Fitting a minibinder to CcmA

How can a small protein grip a surface built largely of strands? Such a site mixes backbone groups that need hydrogen-bond partners, oily side chains that favor burial, and charges that favor water or an opposite charge. Here the target is CcmA, a cell shape protein from Cytophagales, and the binder has 66 residues. Every structure and every effect on binding below is a computer prediction, not a measurement.

Target sequence: MFNKLEEKKSATEMVSSTNVISKETKIVGDIRAAGNIRIEGQLEGLVESKTKIVIGDSATIKGNLQSPEMEISGKVEGEVTCSGTLYLTKTAVILGNISTQKLVIENGATFNGDCRMDAKAGMNSKSGPHEEKSQKQLVSA

Starting binder: SEERYEARDPRVGLVLRLRRRGDRVLAEMTMDGRPIWNSSIPADDPEEQMEKYKENFREMVAYFAQ

Predicted complex (target, then binder):
Amino acid sequence: MFNKLEEKKSATEMVSSTNVISKETKIVGDIRAAGNIRIEGQLEGLVESKTKIVIGDSATIKGNLQSPEMEISGKVEGEVTCSGTLYLTKTAVILGNISTQKLVIENGATFNGDCRMDAKAGMNSKSGPHEEKSQKQLVSA
Amino acid sequence: SEERYEARDPRVGLVLRLRRRGDRVLAEMTMDGRPIWNSSIPADDPEEQMEKYKENFREMVAYFAQ
Repeated sequence: MFNKLEEKKSATEMVSSTNVISKETKIVGDIRAAGNIRIEGQLEGLVESKTKIVIGDSATIKGNLQSPEMEISGKVEGEVTCSGTLYLTKTAVILGNISTQKLVIENGATFNGDCRMDAKAGMNSKSGPHEEKSQKQLVSA
Repeated sequence: SEERYEARDPRVGLVLRLRRRGDRVLAEMTMDGRPIWNSSIPADDPEEQMEKYKENFREMVAYFAQ
């Protein structure tokens, strides 16, 4: 019984619990939320959601993103850690590394960096970014 | 020696290319001949990492063929 009511409430609850950073907003710092986060503006720092992050096509992120699900249409410069599905739309620009369980990239998206498919991303993914030194992904033949 | 693998799906124009050099796995995915991503990483279990790239390829094919 609650499952049907929960689905309808879930849609309403998602709208009411969604944190939206508007296009005109610039944040320097960290955002951590249990609910969804949608960013249309600028952010420097960490964005963490327990459910979903959506980065709009006008958004610019400098720093790290962490969430079970993500949809990215804007620019991200930093590390993207997704414990489930990461979806890059055709306008996405990612400069940095991706760790995710599943990656979907539309034609047109730009991704410069490494992608690791992490089987354990959903078990225990506390904030613990992997330390990265300068990388040369070029492999001599 | 270097092991190579290639999978293609002509319906969506998706191509996956994998190369393995010891512990390192190199991956490239193209759509309609255009690169959409590439990666070069060391892996604790390179065979498992390659299998995950193949599974992701099938998921992308399913997503774009719907």

Each round alters the baseline, the best design so far. Residues discussed with numbers up to 66 are the binder's, and higher numbers are the target's.

Problem: How is the predicted favorability of binding affected by S to V at position 40, in the binder's fourth strand?

Solution: It goes down. S40 makes a backbone hydrogen bond with target D114, and the variant cannot be placed reliably. Valine keeps the same backbone groups, so that contact does not explain the loss.

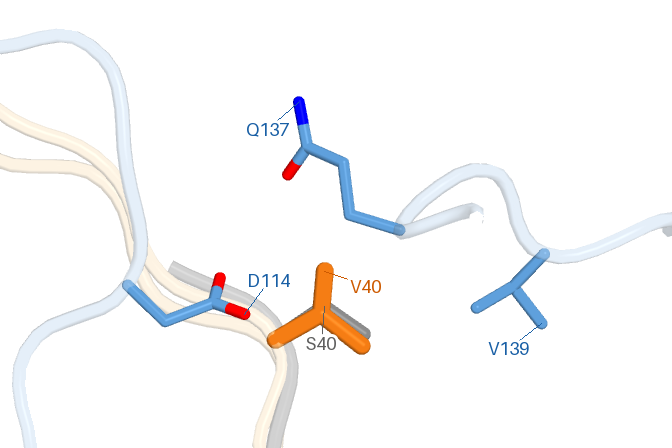
S to V at position 40, overlaid on the earlier pose near D114, Q137 and V139, with the old side chain gray, the new one orange and target residues blue. The close-ups each come from a single predicted structure, whose polar contacts are dashed; the description keeps to bonds found in a majority of the models.

Problem: What happens to predicted affinity with S to T at position 40?

Solution: It falls. Threonine keeps serine's hydroxyl and adds a methyl, yet the pose that held the bond to D114 becomes uncertain. The cause is again unclear.

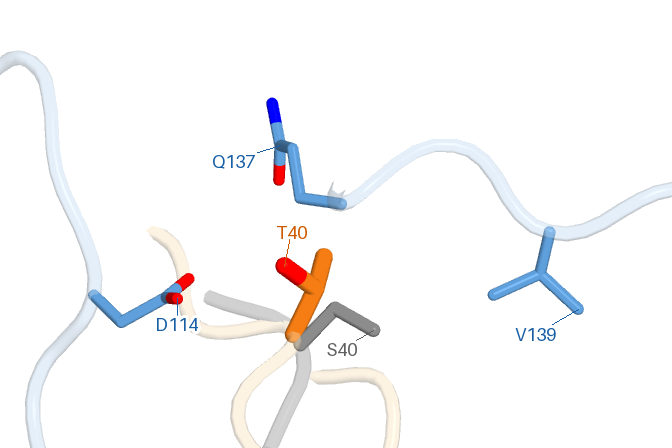
S to T at position 40, overlaid on the earlier pose near D114, Q137 and V139.

Problem: Is Y to F at position 63, in the helix, predicted to out-bind the baseline?

Solution: No, it falls short. Y63 rests against target Y87 and V104, whereas F63 yields no dependable pose. Only the hydroxyl is removed, so it may matter, although no hydrogen bond to the target is seen for it.

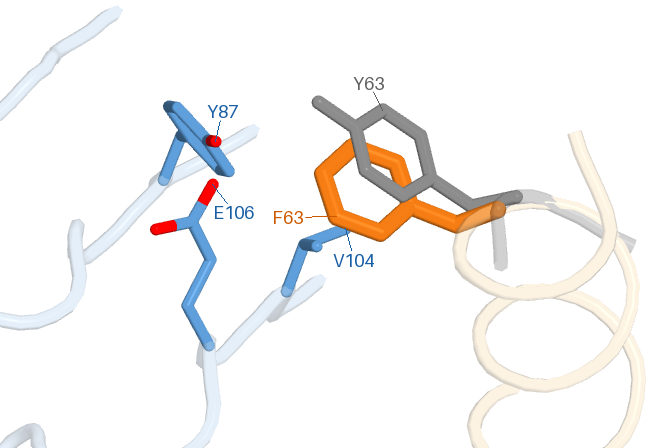
Y to F at position 63, overlaid on the earlier pose near Y87, V104 and E106.

Problem: True or false: W to E at position 37, in the fourth strand, strengthens predicted binding.

Solution: False; it weakens. W37 covers target L103, I105, F111 and C115, and with glutamate no clear placement emerges. Burying a charge on this oily patch is probably costly.

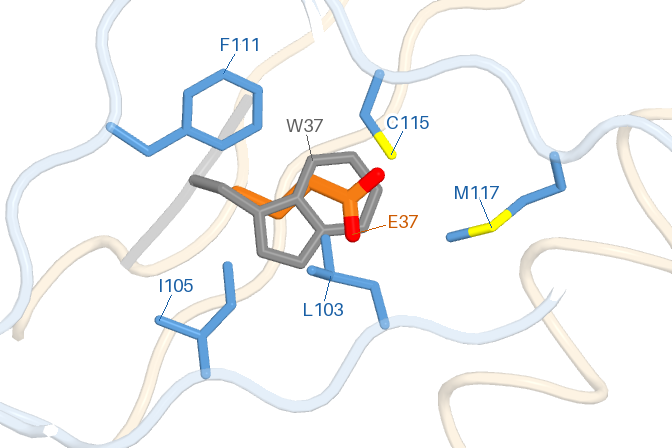
W to E at position 37, overlaid on the earlier pose near L103, I105, F111, C115 and M117.

Problem: How does W to M at position 37 affect the computed favorability of binding?

Solution: It goes up sharply, and this variant becomes the baseline. M37 keeps the contacts with F111 and C115 while giving up L103 and I105. A slim, flexible, nonpolar chain may settle here more easily than a rigid double ring, even though it touches less.

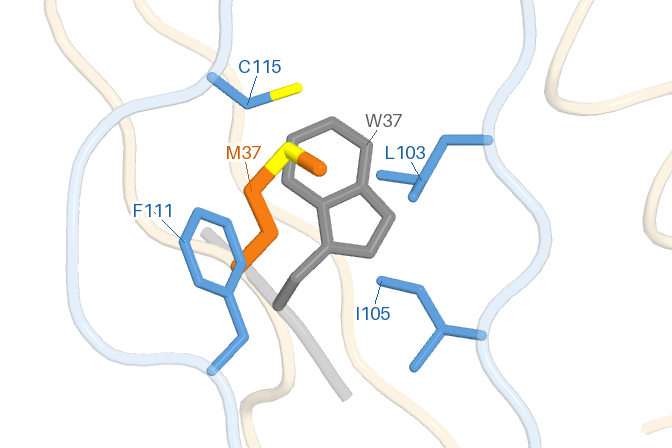
W to M at position 37, with L103, I105, F111 and C115.

Problem: What happens to modelled affinity with N to R at position 38, in the same strand?

Solution: It falls. N38 grazes target G113 and D114, while R38 grazes F111 and G113. Nearby, M37 trades C115 for I105, and S39 gains contact with C115. Arginine finds no charged partner, but these small shifts offer no clear explanation.

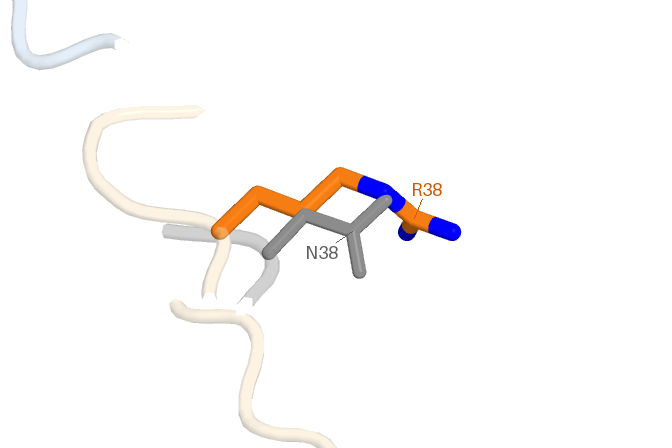
Close-up of N to R at position 38.

Problem: Can F to H at position 64, near the helix end, beat the baseline's predicted binding?

Solution: No, it roughly ties, so F64 stays. Phenylalanine lies against target V104, I105 and E106, whereas histidine hydrogen-bonds to the I105 backbone. Q49 also loses contact with M117. The new polar bond may just offset the lost packing.

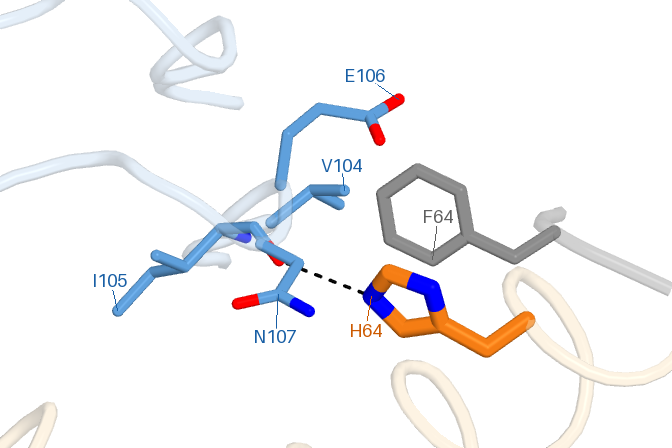
F to H at position 64, with V104, I105, E106 and N107.

Problem: True or false: M to Y at position 37, together with A to Y at loop position 43, strengthens predicted binding.

Solution: False; it gets much weaker. M37 sits against F111 and C115, A43 only brushes target R116, and the double variant has no trustworthy pose. A ring at 37 may fit poorly, but either swap could be responsible.

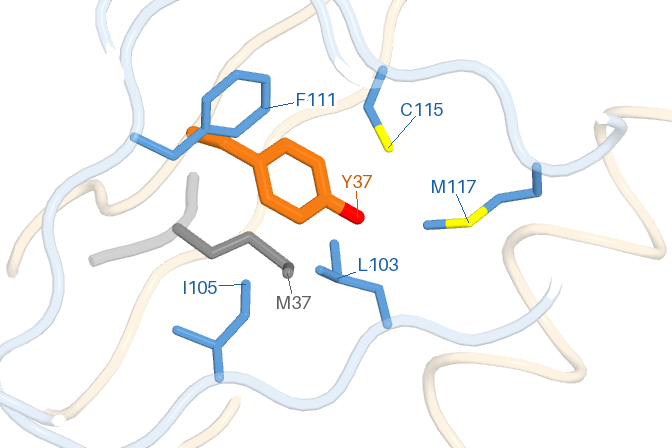
M to Y at position 37, with L103, I105, F111, C115 and M117.

Problem: How is the expected favorability of binding affected by M to Q at position 60, in the helix?

Solution: It drops steeply. M60 leans on target I105, and Q60 leaves the placement uncertain. Glutamine is similar in length, so its polar amide is probably a poor match for isoleucine's hydrocarbon.

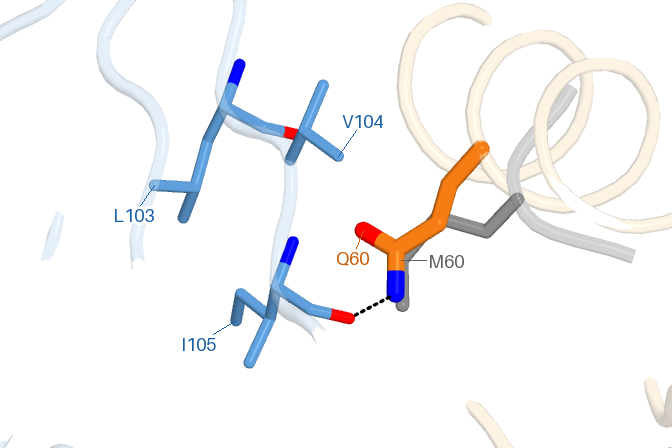
M to Q at position 60, with L103, V104 and I105.

Problem: What happens to predicted affinity with M to Y at position 60?

Solution: It falls a long way. The pose that sets M60 against I105 again gives way to no convincing alternative. Tyrosine is bulky, rigid and polar at its tip, so both swaps suggest a need for something pliable and nonpolar.

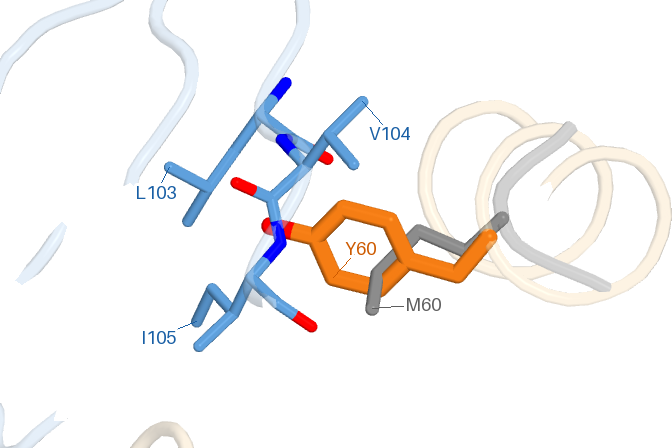
M to Y at position 60, overlaid on the earlier pose near L103, V104 and I105.

Problem: Is S to A at position 39, in the fourth strand, expected to out-bind the baseline?

Solution: No, it falls far short. S39 touches target D114 and hydrogen-bonds to the C115 backbone. Alanine lacks the hydroxyl and gives no reliable pose, suggesting that this bond helps anchor the strand in this baseline.

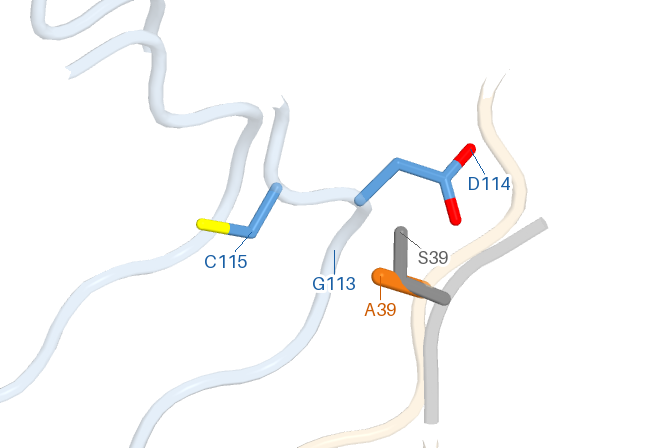
S to A at position 39, overlaid on the earlier pose near G113, D114 and C115.

Problem: True or false: M to K at position 31, in the third strand, plus S to V at position 39 improves modelled binding.

Solution: False; it becomes much weaker, with no settled pose. A charge replaces the methionine lying against target N107, and the hydroxyl that bonds to C115 disappears. The result agrees with the alanine round, but the blame cannot be divided.

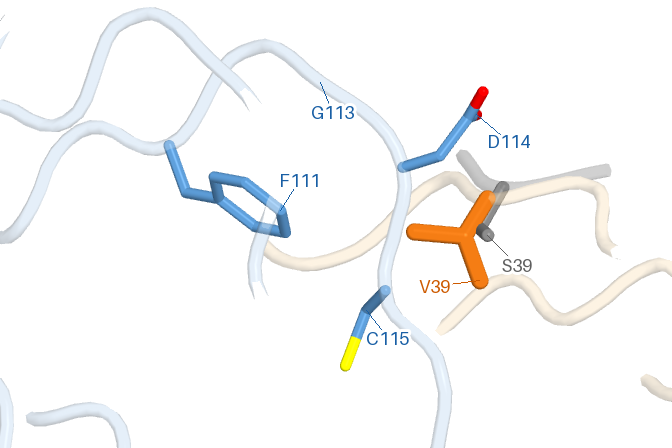
S to V at position 39, overlaid on the earlier pose near F111, G113, D114 and C115.

Problem: How does E to D at position 59, in the helix, affect the predicted favorability of binding?

Solution: It goes up, and D59 joins M37 in the baseline. E59 both presses against target K102 and forms a salt bridge with it. D59 keeps only the salt bridge, while S39 gains contact with C115. The shorter acid may pair with less loss of flexibility.

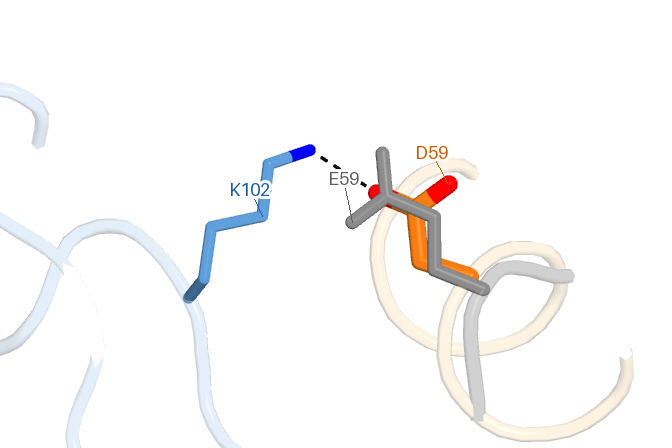
E to D at position 59, with K102.

Problem: What happens to computed affinity when N to R at position 38 is introduced into this baseline?

Solution: It falls. Light contact again moves from G113 and D114 to F111 and G113, and M37 picks up I105. Arginine still forms no salt bridge, and the contacts leave the decline unexplained.

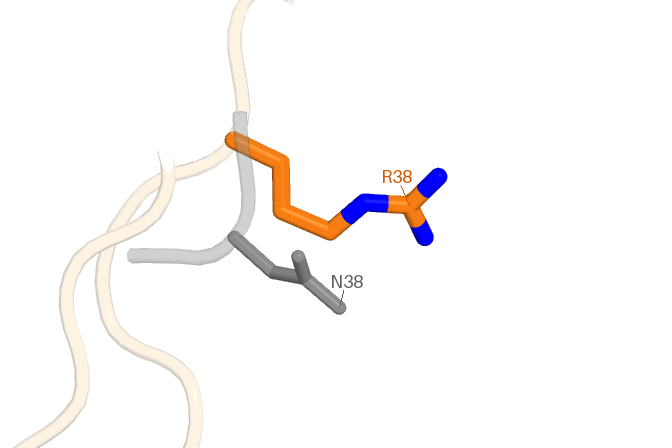
Close-up of N to R at position 38.

Problem: Can R to L at position 4, in the first strand, combined with S to V at position 40, beat the baseline's predicted binding?

Solution: Yes, it can, and both swaps are kept. Position 4 has no steady target contact before or after. The backbone at 40 leaves D114 and pairs with the backbones of G113 and C115. I36 pairs likewise with F111, and R34 bonds to the G108 backbone. M37 trades C115 for I105, while S39 loses its D114 contact and its bond to C115.

The fourth strand appears to realign along the target's strand, and valine generally suits strands. Yet V40 alone lowered predicted binding in the starting design, so the gain may depend on L4, M37 or D59. Neither new swap can take sole credit.

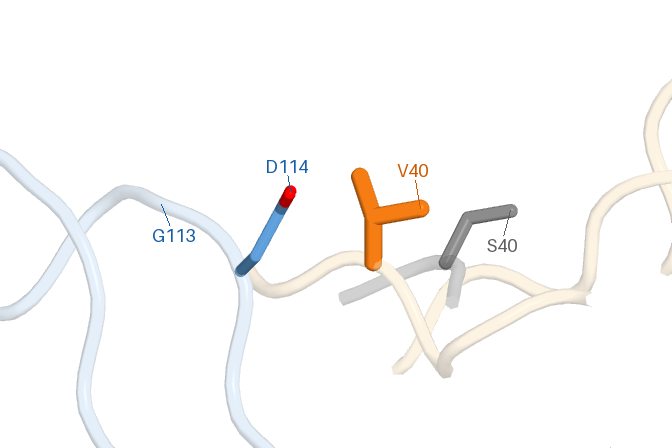
S to V at position 40, with G113 and D114.

Problem: True or false: R to D at position 34 with P to F at position 35, both in the fourth strand, strengthens predicted binding.

Solution: False; it weakens greatly. R34 lies against target G108 and bonds to the G108 and A109 backbones, whereas D34 merely brushes N107. Position 35 only grazes A109 either way. The binder shifts, breaking hydrogen bonds from D32 to N107 and from N38 to N112 and G113. Losing arginine's reach and hydrogen-bond donors is a plausible cause, but so is losing proline's rigidity.

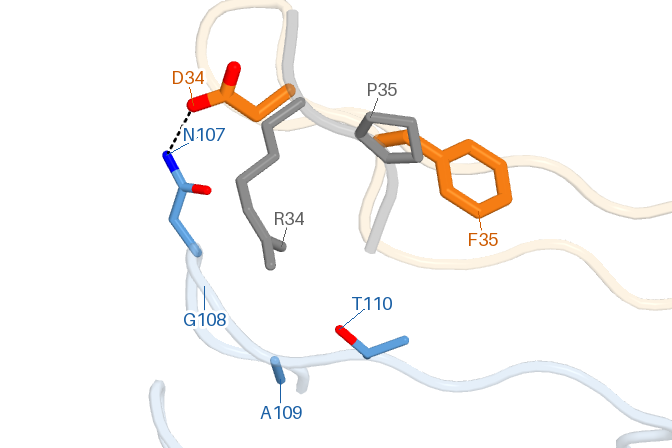
R to D at position 34 and P to F at position 35, with N107, G108, A109 and T110.

Problem: How is the modelled favorability of binding affected by S to Y at position 39 together with V to H at position 40?

Solution: It goes down sharply. In the baseline, S39 nestles against F111 and V40 pairs with the G113 and C115 backbones, but the variant cannot be positioned with confidence. The larger rings may crowd the paired strands, though their separate effects are unknown.

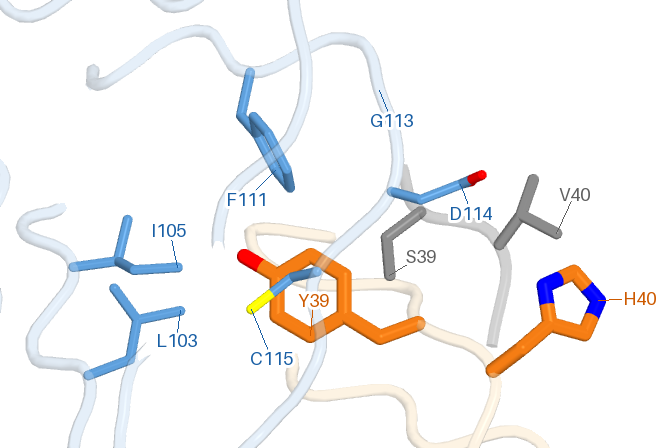
S to Y at position 39 and V to H at position 40, with L103, I105, F111, G113, D114 and C115.

The best design overall carries L4, M37, V40 and D59. Its interface is confidently modelled, and it is predicted to bind far better than the start.

Final binder: SEELYEARDPRVGLVLRLRRRGDRVLAEMTMDGRPIMNSVIPADDPEEQMEKYKENFRDMVAYFAQ

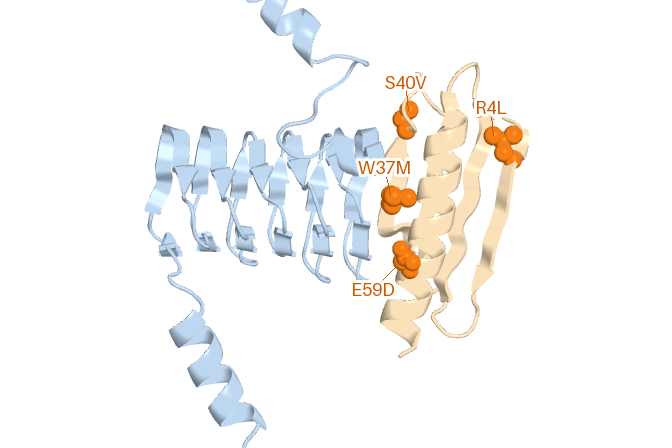
The whole final complex, with the target pale blue, the binder pale orange and the changed side chains as orange spheres.

For this target, the predictions favor a binder strand whose backbone at 36, 38 and 40 pairs with target F111, G113 and C115. They favor flexible, nonpolar methionines at 37 and 60 against the patch formed by L103, V104, I105 and F111, and a small serine at 39. On the helix, they favor a short acid at 59 facing K102, tyrosine at 63 against Y87 and V104, and phenylalanine or histidine at 64.

The final model also uses R34 to hold the G108 and A109 backbones, D44 to pair with R116, and Y53 and N56 to bond to the C115 and L103 backbones, though none of these is tested alone.

The predictions discourage an acid at 37, arginine at 38, glutamine or tyrosine at 60, and removing the hydroxyl at 39 or 63. Large rings at 37, 39 and 40 also look risky, although most of that evidence comes from paired swaps. Valine at 40 is favored only alongside the other retained changes.